Designing a nanobody against a Salinimonas DUF3630 protein

A tryptophan on one of the target's strands is our landmark, with small hydrophobic residues and acidic side chains around it. The target is a DUF3630 family protein from Salinimonas, possibly a single domain of it.

Target sequence: MQQLTRTAIQQALIRHDEVIVLSLALPETPLKAQQLTQALTKHFALIPGDADWGADRYQVALNTSGNNNELRCILCVEWLCEAIWLEPTGTTTIESLWQALTEEAPHNN

Starting nanobody: DVQLVESGGGLVQPGGSLRLSCAASGDISNAFAVGWYRQAPGKQRELVATIFSEDLTLYADSVKGRFTISRDNAKNTVYLQMNSLRPEDTAVYYCNAKFFRRGGRIKSYWGQGTLVTVSS

Backbone model:
């Protein structure tokens, strides 16, 4: 499996109402779902919470740590309906989540 | 409720083309994803193509370059243009539309399917 780049993730983002849909292939295994999580945390400086595994759903909170603007969201993968999306949580707005995810990468990354 | 009806299936020789249509009885303009799946006898259903709300598309590797998904929101219809058909494309093709509902739930609607047979 090819590792996802920041650019590949950014090109897959679709803002739909109050969520951000990821137009990526559905991860077929728990390992691939964890790899998607790791790519998001790596490229956007997020800290993952504990993974929550349901029968047909994977969820994990992704939050910033120590940054000026707090960002909180949940990554959701749903196998029954075959969808991947991010939901803002807490005080995070969809606008602030979108801006953070569509920013140009820092040069000192 | 949304009802989806597929049409355009049939028998075609290898190398041929077919255009599938999916007519919806309810408004699908708010669906975050509309797409085509297929199921060959004895196999699991697989994604063929999806079109998302901003007209971004996702294709299975096996159909890239040969199939094109499109939609016409005014006609409430989604199309799958299938070119360079191969025997392994033989399957029942299903239309699917996905909506977000309150409470973080997804509602998915399926058509009844249309049979595509690729055989000499």
């Amino acid at each position: 499996m090819q590792q996802l780049t920041r650019t590949a993730i950014q090109q897959a983002l679709i803002r739909h109402d109050e969520v951000i849909v990821l137009s990526l292939a559905l991860p077929e295994t728990p390992l691939k779902a964890q790899q998607l999580t790791q790519a998001l945390t790596k490229h956007f400086a997020l800290i993952p919470g504990d993974a929550d595994w349901g029968a047909d759903r994977y969820q994990v909170a992704l939050n910033t740590s120590g940054n000026n603007n707090e960002l909180r969201c949940i990554l959701c993968v749903e196998w029954l309906c075959e969808a991947i999306w991010l939901e803002p949580t807490g005080t995070t707005t969809i606008e602030s989540l979108w801006q953070a995810l569509t920013e140009e990468a820092p040069h000192n990354n | 409720d949304v009802q989806l009806v597929e049409s355009g299936g049939g028998l075609v020789q290898p190398g041929g083309s077919l255009r599938l249509s999916c007519a919806a009885s309810g408004d699908i303009s708010n669906a975050f994803a509309v797409g085509w799946y297929r199921q060959a006898p004895g196999k699991q259903r697989e994604l063929v193509a999806t079109i998302f709300s901003e007209d971004l598309t996702l294709y299975a590797d096996s159909v890239k370059g040969r199939f094109t998904i499109s939609r016409d929101n005014a006609k409430n219809t989604v199309y799958l243009q299938m070119n360079s058909l191969r025997p392994e494309d033989t399957a029942v093709y299903y239309c699917n539309a996905k909506f977000f509902r309150r409470g973080g739930r997804i509602k998915s609607y399926w058509g009844q399917g249309t049979l595509v047979t690729v055989s000499s």

All structures here are computed, and every verdict on binding is derived from them without any measurement. Numbering is sequential along each chain, with no antibody scheme.

The starting design is our first lead. Its CDR3 residues F100 and I106 rest on that tryptophan, W85. Its F32 lies against the target's H16, V21 and A83, CDR2 covers I14, and framework Y37 hydrogen-bonds to E82. Substitutions are always in the binder.

1. F32L/S53R/K98Y/F100R in the binder greatly weakens predicted binding. Both phenylalanines covered the target's H16 and V21, and S53 hydrogen-bonded to H16. Charged arginine may suit that largely nonpolar surface poorly, but the variant has no reliable pose to check.

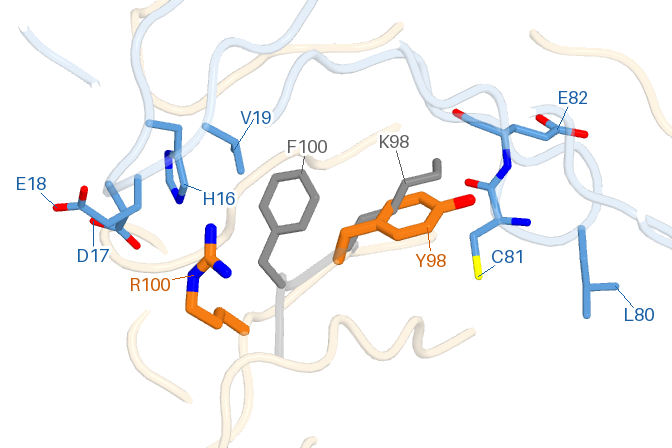
F100R and K98Y near target H16, V19, C81 and E82, overlaid on the earlier pose, with old side chains gray, new ones orange and target residues blue. Each close-up shows one of several predicted models, with close polar atoms joined by dashes; only those that persist from model to model count as bonds in the text.

2. On this prediction, F32K/K98L/F100A/I106L would make binding much weaker. Again the model cannot place the binder with confidence. Lysine brings charge toward the target's V21 and A83, and alanine removes the ring that covered V19 and W85, so lost hydrophobic packing is a plausible cause.

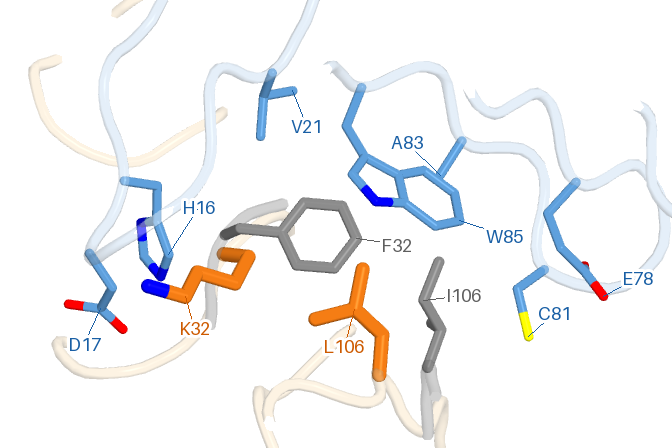
I106L and F32K, overlaid on the earlier pose, near target H16, V21, C81 and W85.

3. Now, when it comes to F52W/E54N/L56N/R102P, predicted binding gets much better, and this becomes the current lead. Binder E54 only grazed the target, and L56 lay on I14. Both new asparagines hydrogen-bond to the target's S23 and Q11 backbone, which suits amides that can donate and accept. W52 keeps I14 and S23 while trading V21 for L24. P102 makes no steady contact, and binder S53 loses its bond to H16. The new polar network is an attractive explanation, though no substitution is isolated.

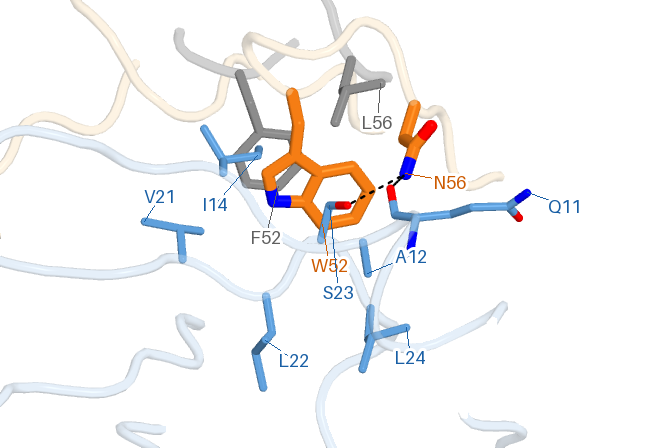
F52W and L56N beside target Q11, I14, S23 and L24.

4. The binder is altered by W52Y/G104A. Its predicted grip stays about as it was, so we keep the current lead. Tyrosine touches the target's V21 instead of L24, A104 settles against E87, and binder S53 regains its bond to H16. Either aromatic ring seems able to cover I14 and S23.

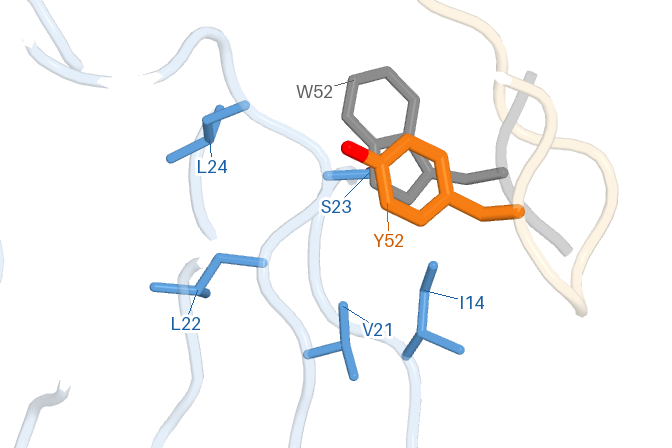
W52Y among target I14, V21, S23 and L24.

5. Introducing F100M/I106V/S108Q is expected to raise binding, and we carry all three forward. Flexible methionine keeps the target's H16, V19 and W85 but gives up V21, while valine holds C81 and W85 as isoleucine did. Where S108 had no lasting contact, the longer glutamine reaches C81 and hydrogen-bonds to the L80 backbone. The backbone of binder G103 also bonds to E18. These added contacts may account for the gain.

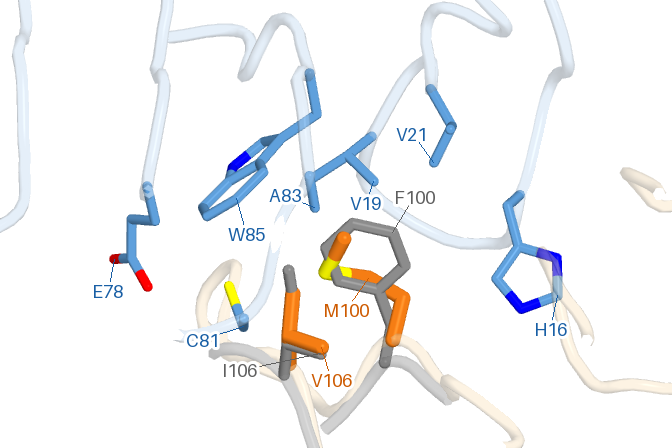
F100M and I106V near target H16, V19, C81 and W85.

6. Next is S53N/N56Q, with a large predicted loss of affinity. Q56 keeps the bonds to the target's Q11 and S23, and N53, like serine, only brushes I14, now along with H16. The G103 bond to E18 disappears, but the contacts hardly explain so steep a fall.

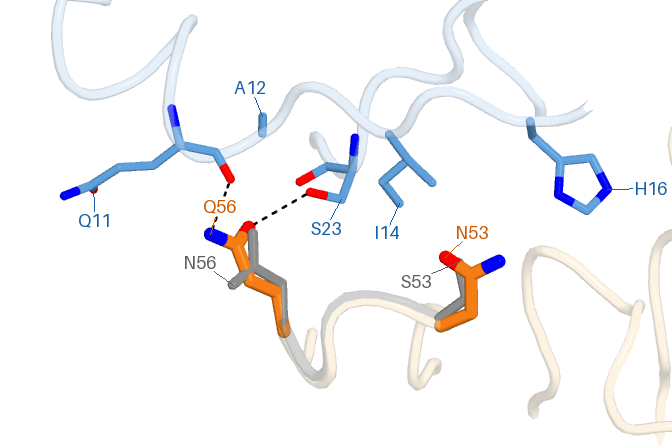
N56Q and S53N near target Q11, I14, H16 and S23.

7. S53M/G104R in the binder leaves predicted binding about as is, and the current lead stays. M53 packs against the target's I14 and H16. R104, replacing a barely engaged glycine, lies on V19, forms a salt bridge with E87 and bonds to the P88 backbone. Meanwhile binder M100 loses H16 and G103 loses E18, so gains and losses may cancel.

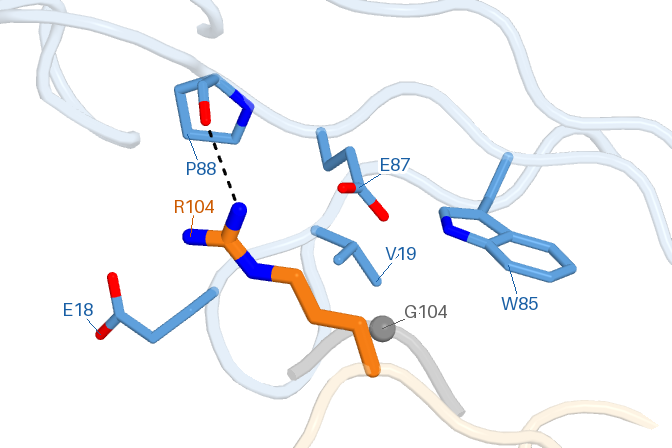
G104R beside target V19, E87 and P88.

8. On this prediction, N30G/F32G/N56G would make binding far weaker, and no dependable pose emerges. Binder N30 only skimmed H16, but F32 covered V21 and A83, and N56 bonded to Q11 and S23. Glycine removes those side chains and probably loosens the loops too.

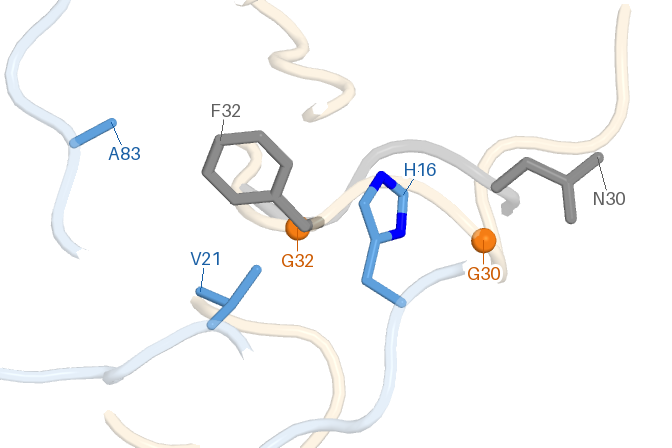
F32G and N30G near target H16, V21 and A83.

9. When it comes to F32Y/N56H/G103I/V106A, modelled binding gets worse. Y32 still covers the target's V21 and A83, and H56 preserves the bonds to Q11 and S23. However, I103 merely rests against E18 where glycine bonded to it, A106 falls short of W85, and binder K98 leaves E82. The damage may therefore lie in CDR3.

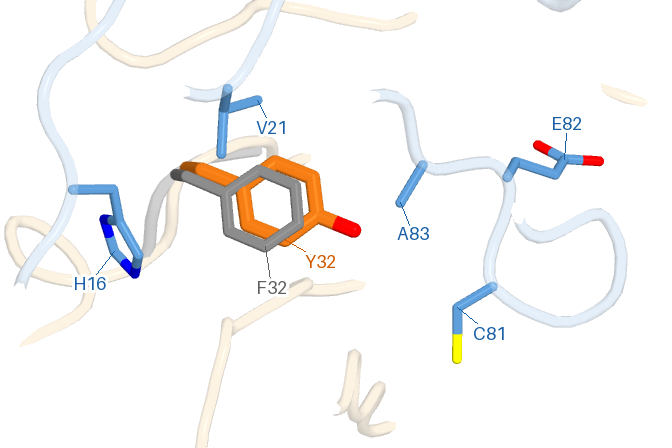
F32Y beside target H16, V21 and A83.

10. The binder is altered by W52F/S53N/N56R. Its predicted grip is thereby loosened considerably. F52 no longer reaches the target's L24, and N53 lies on I14. R56 bonds to S23 but not to the Q11 backbone, and binder N54 loses that backbone bond too, as G103 loses E18. Bulky arginine may disrupt the arrangement the asparagines shared.

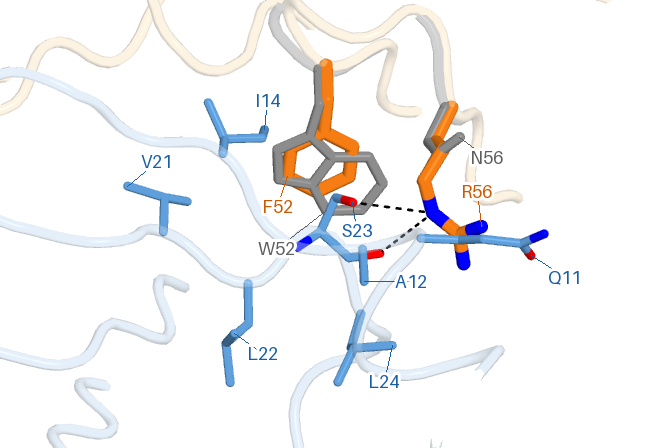
N56R and W52F near target Q11, I14, S23 and L24.

11. Introducing S53N/N54F/G104P/V106F is expected to lower binding sharply, and the pose becomes uncertain. F54 cannot make asparagine's side-chain bonds to the target's Q11 and S23, and F106 may crowd C81 and W85. S53N has now appeared in three large losses, though never alone.

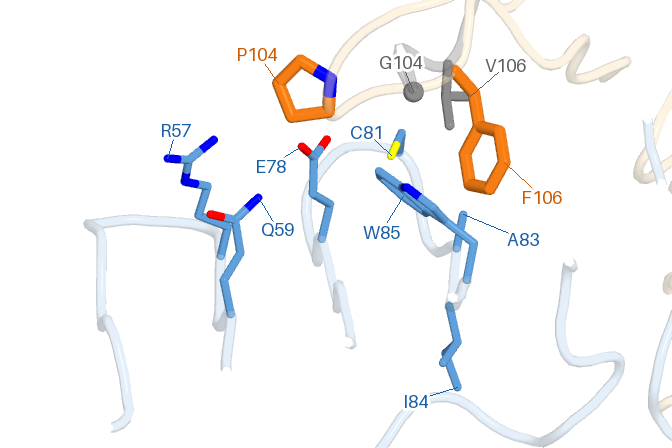
V106F and G104P, overlaid on the earlier pose, near target R57, C81 and W85.

12. For S53G/N56I/L58Q/G104L, the prediction is a large loss of affinity. Nonpolar I56 forfeits the bonds to the target's Q11 and S23, a likely cost. Q58 trades packing on A25 for a bond to the S23 backbone, L104 covers V19 and E87, and G53 stays marginal. Binder W52 also loses L24, and G103 loses E18.

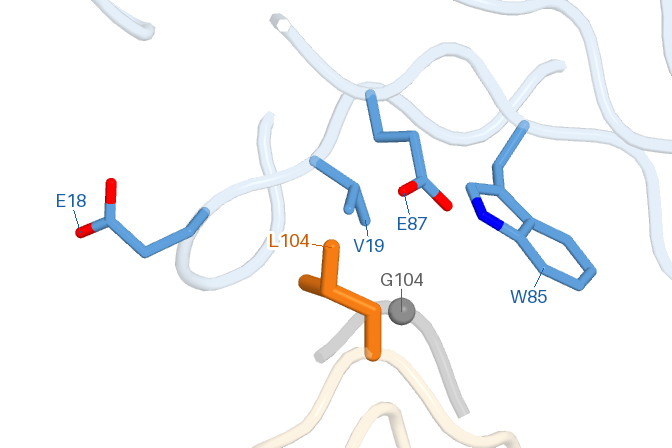
G104L beside target V19, W85 and E87.

13. W52Y/N54G/M100F/Q108A in the binder leaves computed binding roughly unchanged, so the current lead holds. G54 gives up the bonds to the target's Q11 and S23, and A108 the bond to L80. In exchange, Y52 and F100 reach V21, and binder S53 bonds to H16 again. Apparently N54 and Q108 can be spared when other contacts compensate.

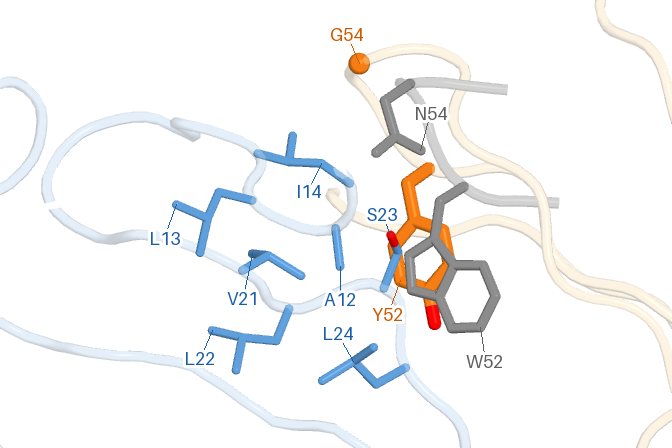
W52Y and N54G near target I14, V21, S23 and L24.

14. On this prediction, W52Y/G104P would make binding about the same, and neither substitution is kept. Proline packs against the target's V19 and E87, which glycine hardly met. Y52 loses L24, which binder L58 picks up, and Q108 loses its bond to L80.

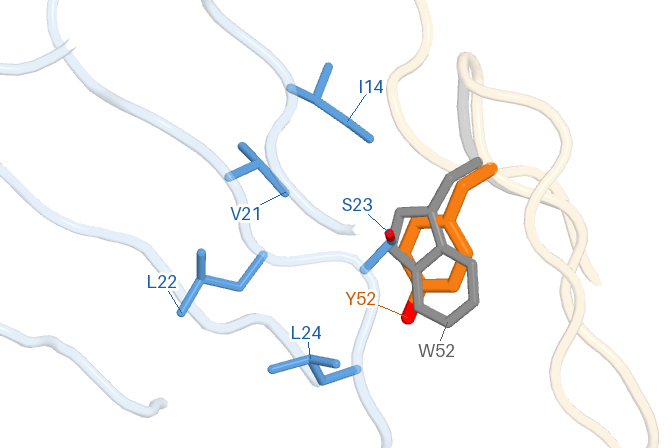
W52Y beside target I14, S23 and L24.

15. Now, when it comes to V34L/G104P, predicted binding gets better, giving a new current lead. P104 again lies on the target's V19 and E87, this time with W52 retained, and its ring may stiffen CDR3. Neither valine nor leucine at binder position 34 makes steady target contact, so any effect there is probably indirect. We cannot divide the credit.

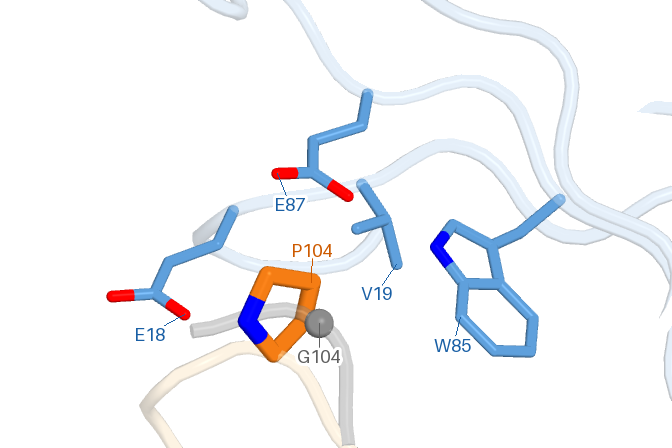
G104P beside target V19, W85 and E87.

16. The binder is altered by N30D/F32W/W52D/V106L. Its predicted grip is greatly loosened, with no trustworthy pose. Aspartate at 52 replaces the ring over the target's I14 and L24 with a charge, while W32 and L106 may fit poorly against A83 and W85. Any of these could contribute.

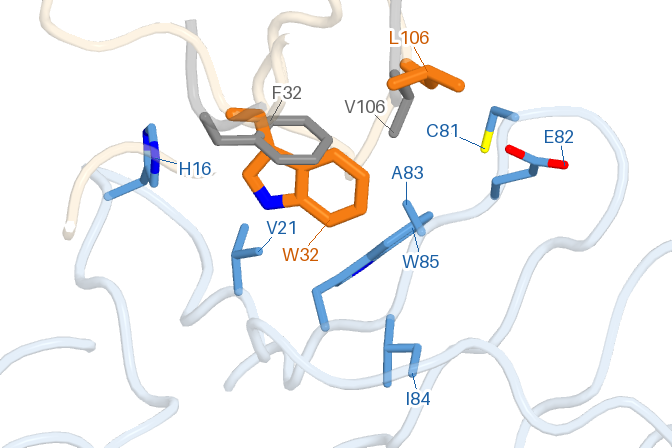
F32W and V106L, overlaid on the earlier pose, near target V21, C81, A83 and W85.

The best design overall is variant 15, which also carries the substitutions of variants 3 and 5. Its interface is modelled confidently, and its predicted binding is far better than the start's.

Final nanobody: DVQLVESGGGLVQPGGSLRLSCAASGDISNAFALGWYRQAPGKQRELVATIWSNDNTLYADSVKGRFTISRDNAKNTVYLQMNSLRPEDTAVYYCNAKFMRPGPRVKQYWGQGTLVTVSS

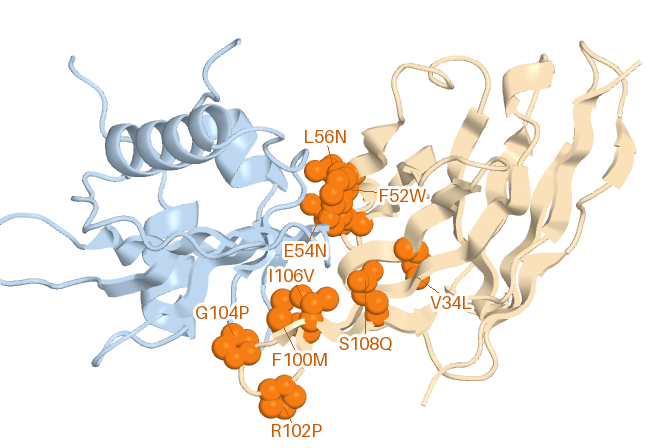
The final complex, with the target pale blue, the binder pale orange and side chains that differ from the start as orange spheres.

So what does this target want? The predictions favor hydrophobic cover over its strands: binder F32 on H16, V21 and A83, tryptophan or tyrosine at 52 on I14, and methionine or phenylalanine at 100 with valine or isoleucine at 106 on W85. Proline at 104 fits against V19 and E87, although that position tolerates several side chains.

Around this core, they favor polar partners: binder N56, supported by N54, for the target's Q11 backbone and S23, Y37 for E82, the G103 backbone for E18, and Q108 for the L80 backbone. They argue against replacing F32 or N56, putting charge at 52 or 100, placing asparagine at 53, or moving 106 away from valine or isoleucine. Each warning comes from combined substitutions, so it marks a suspect whose individual cost remains unknown.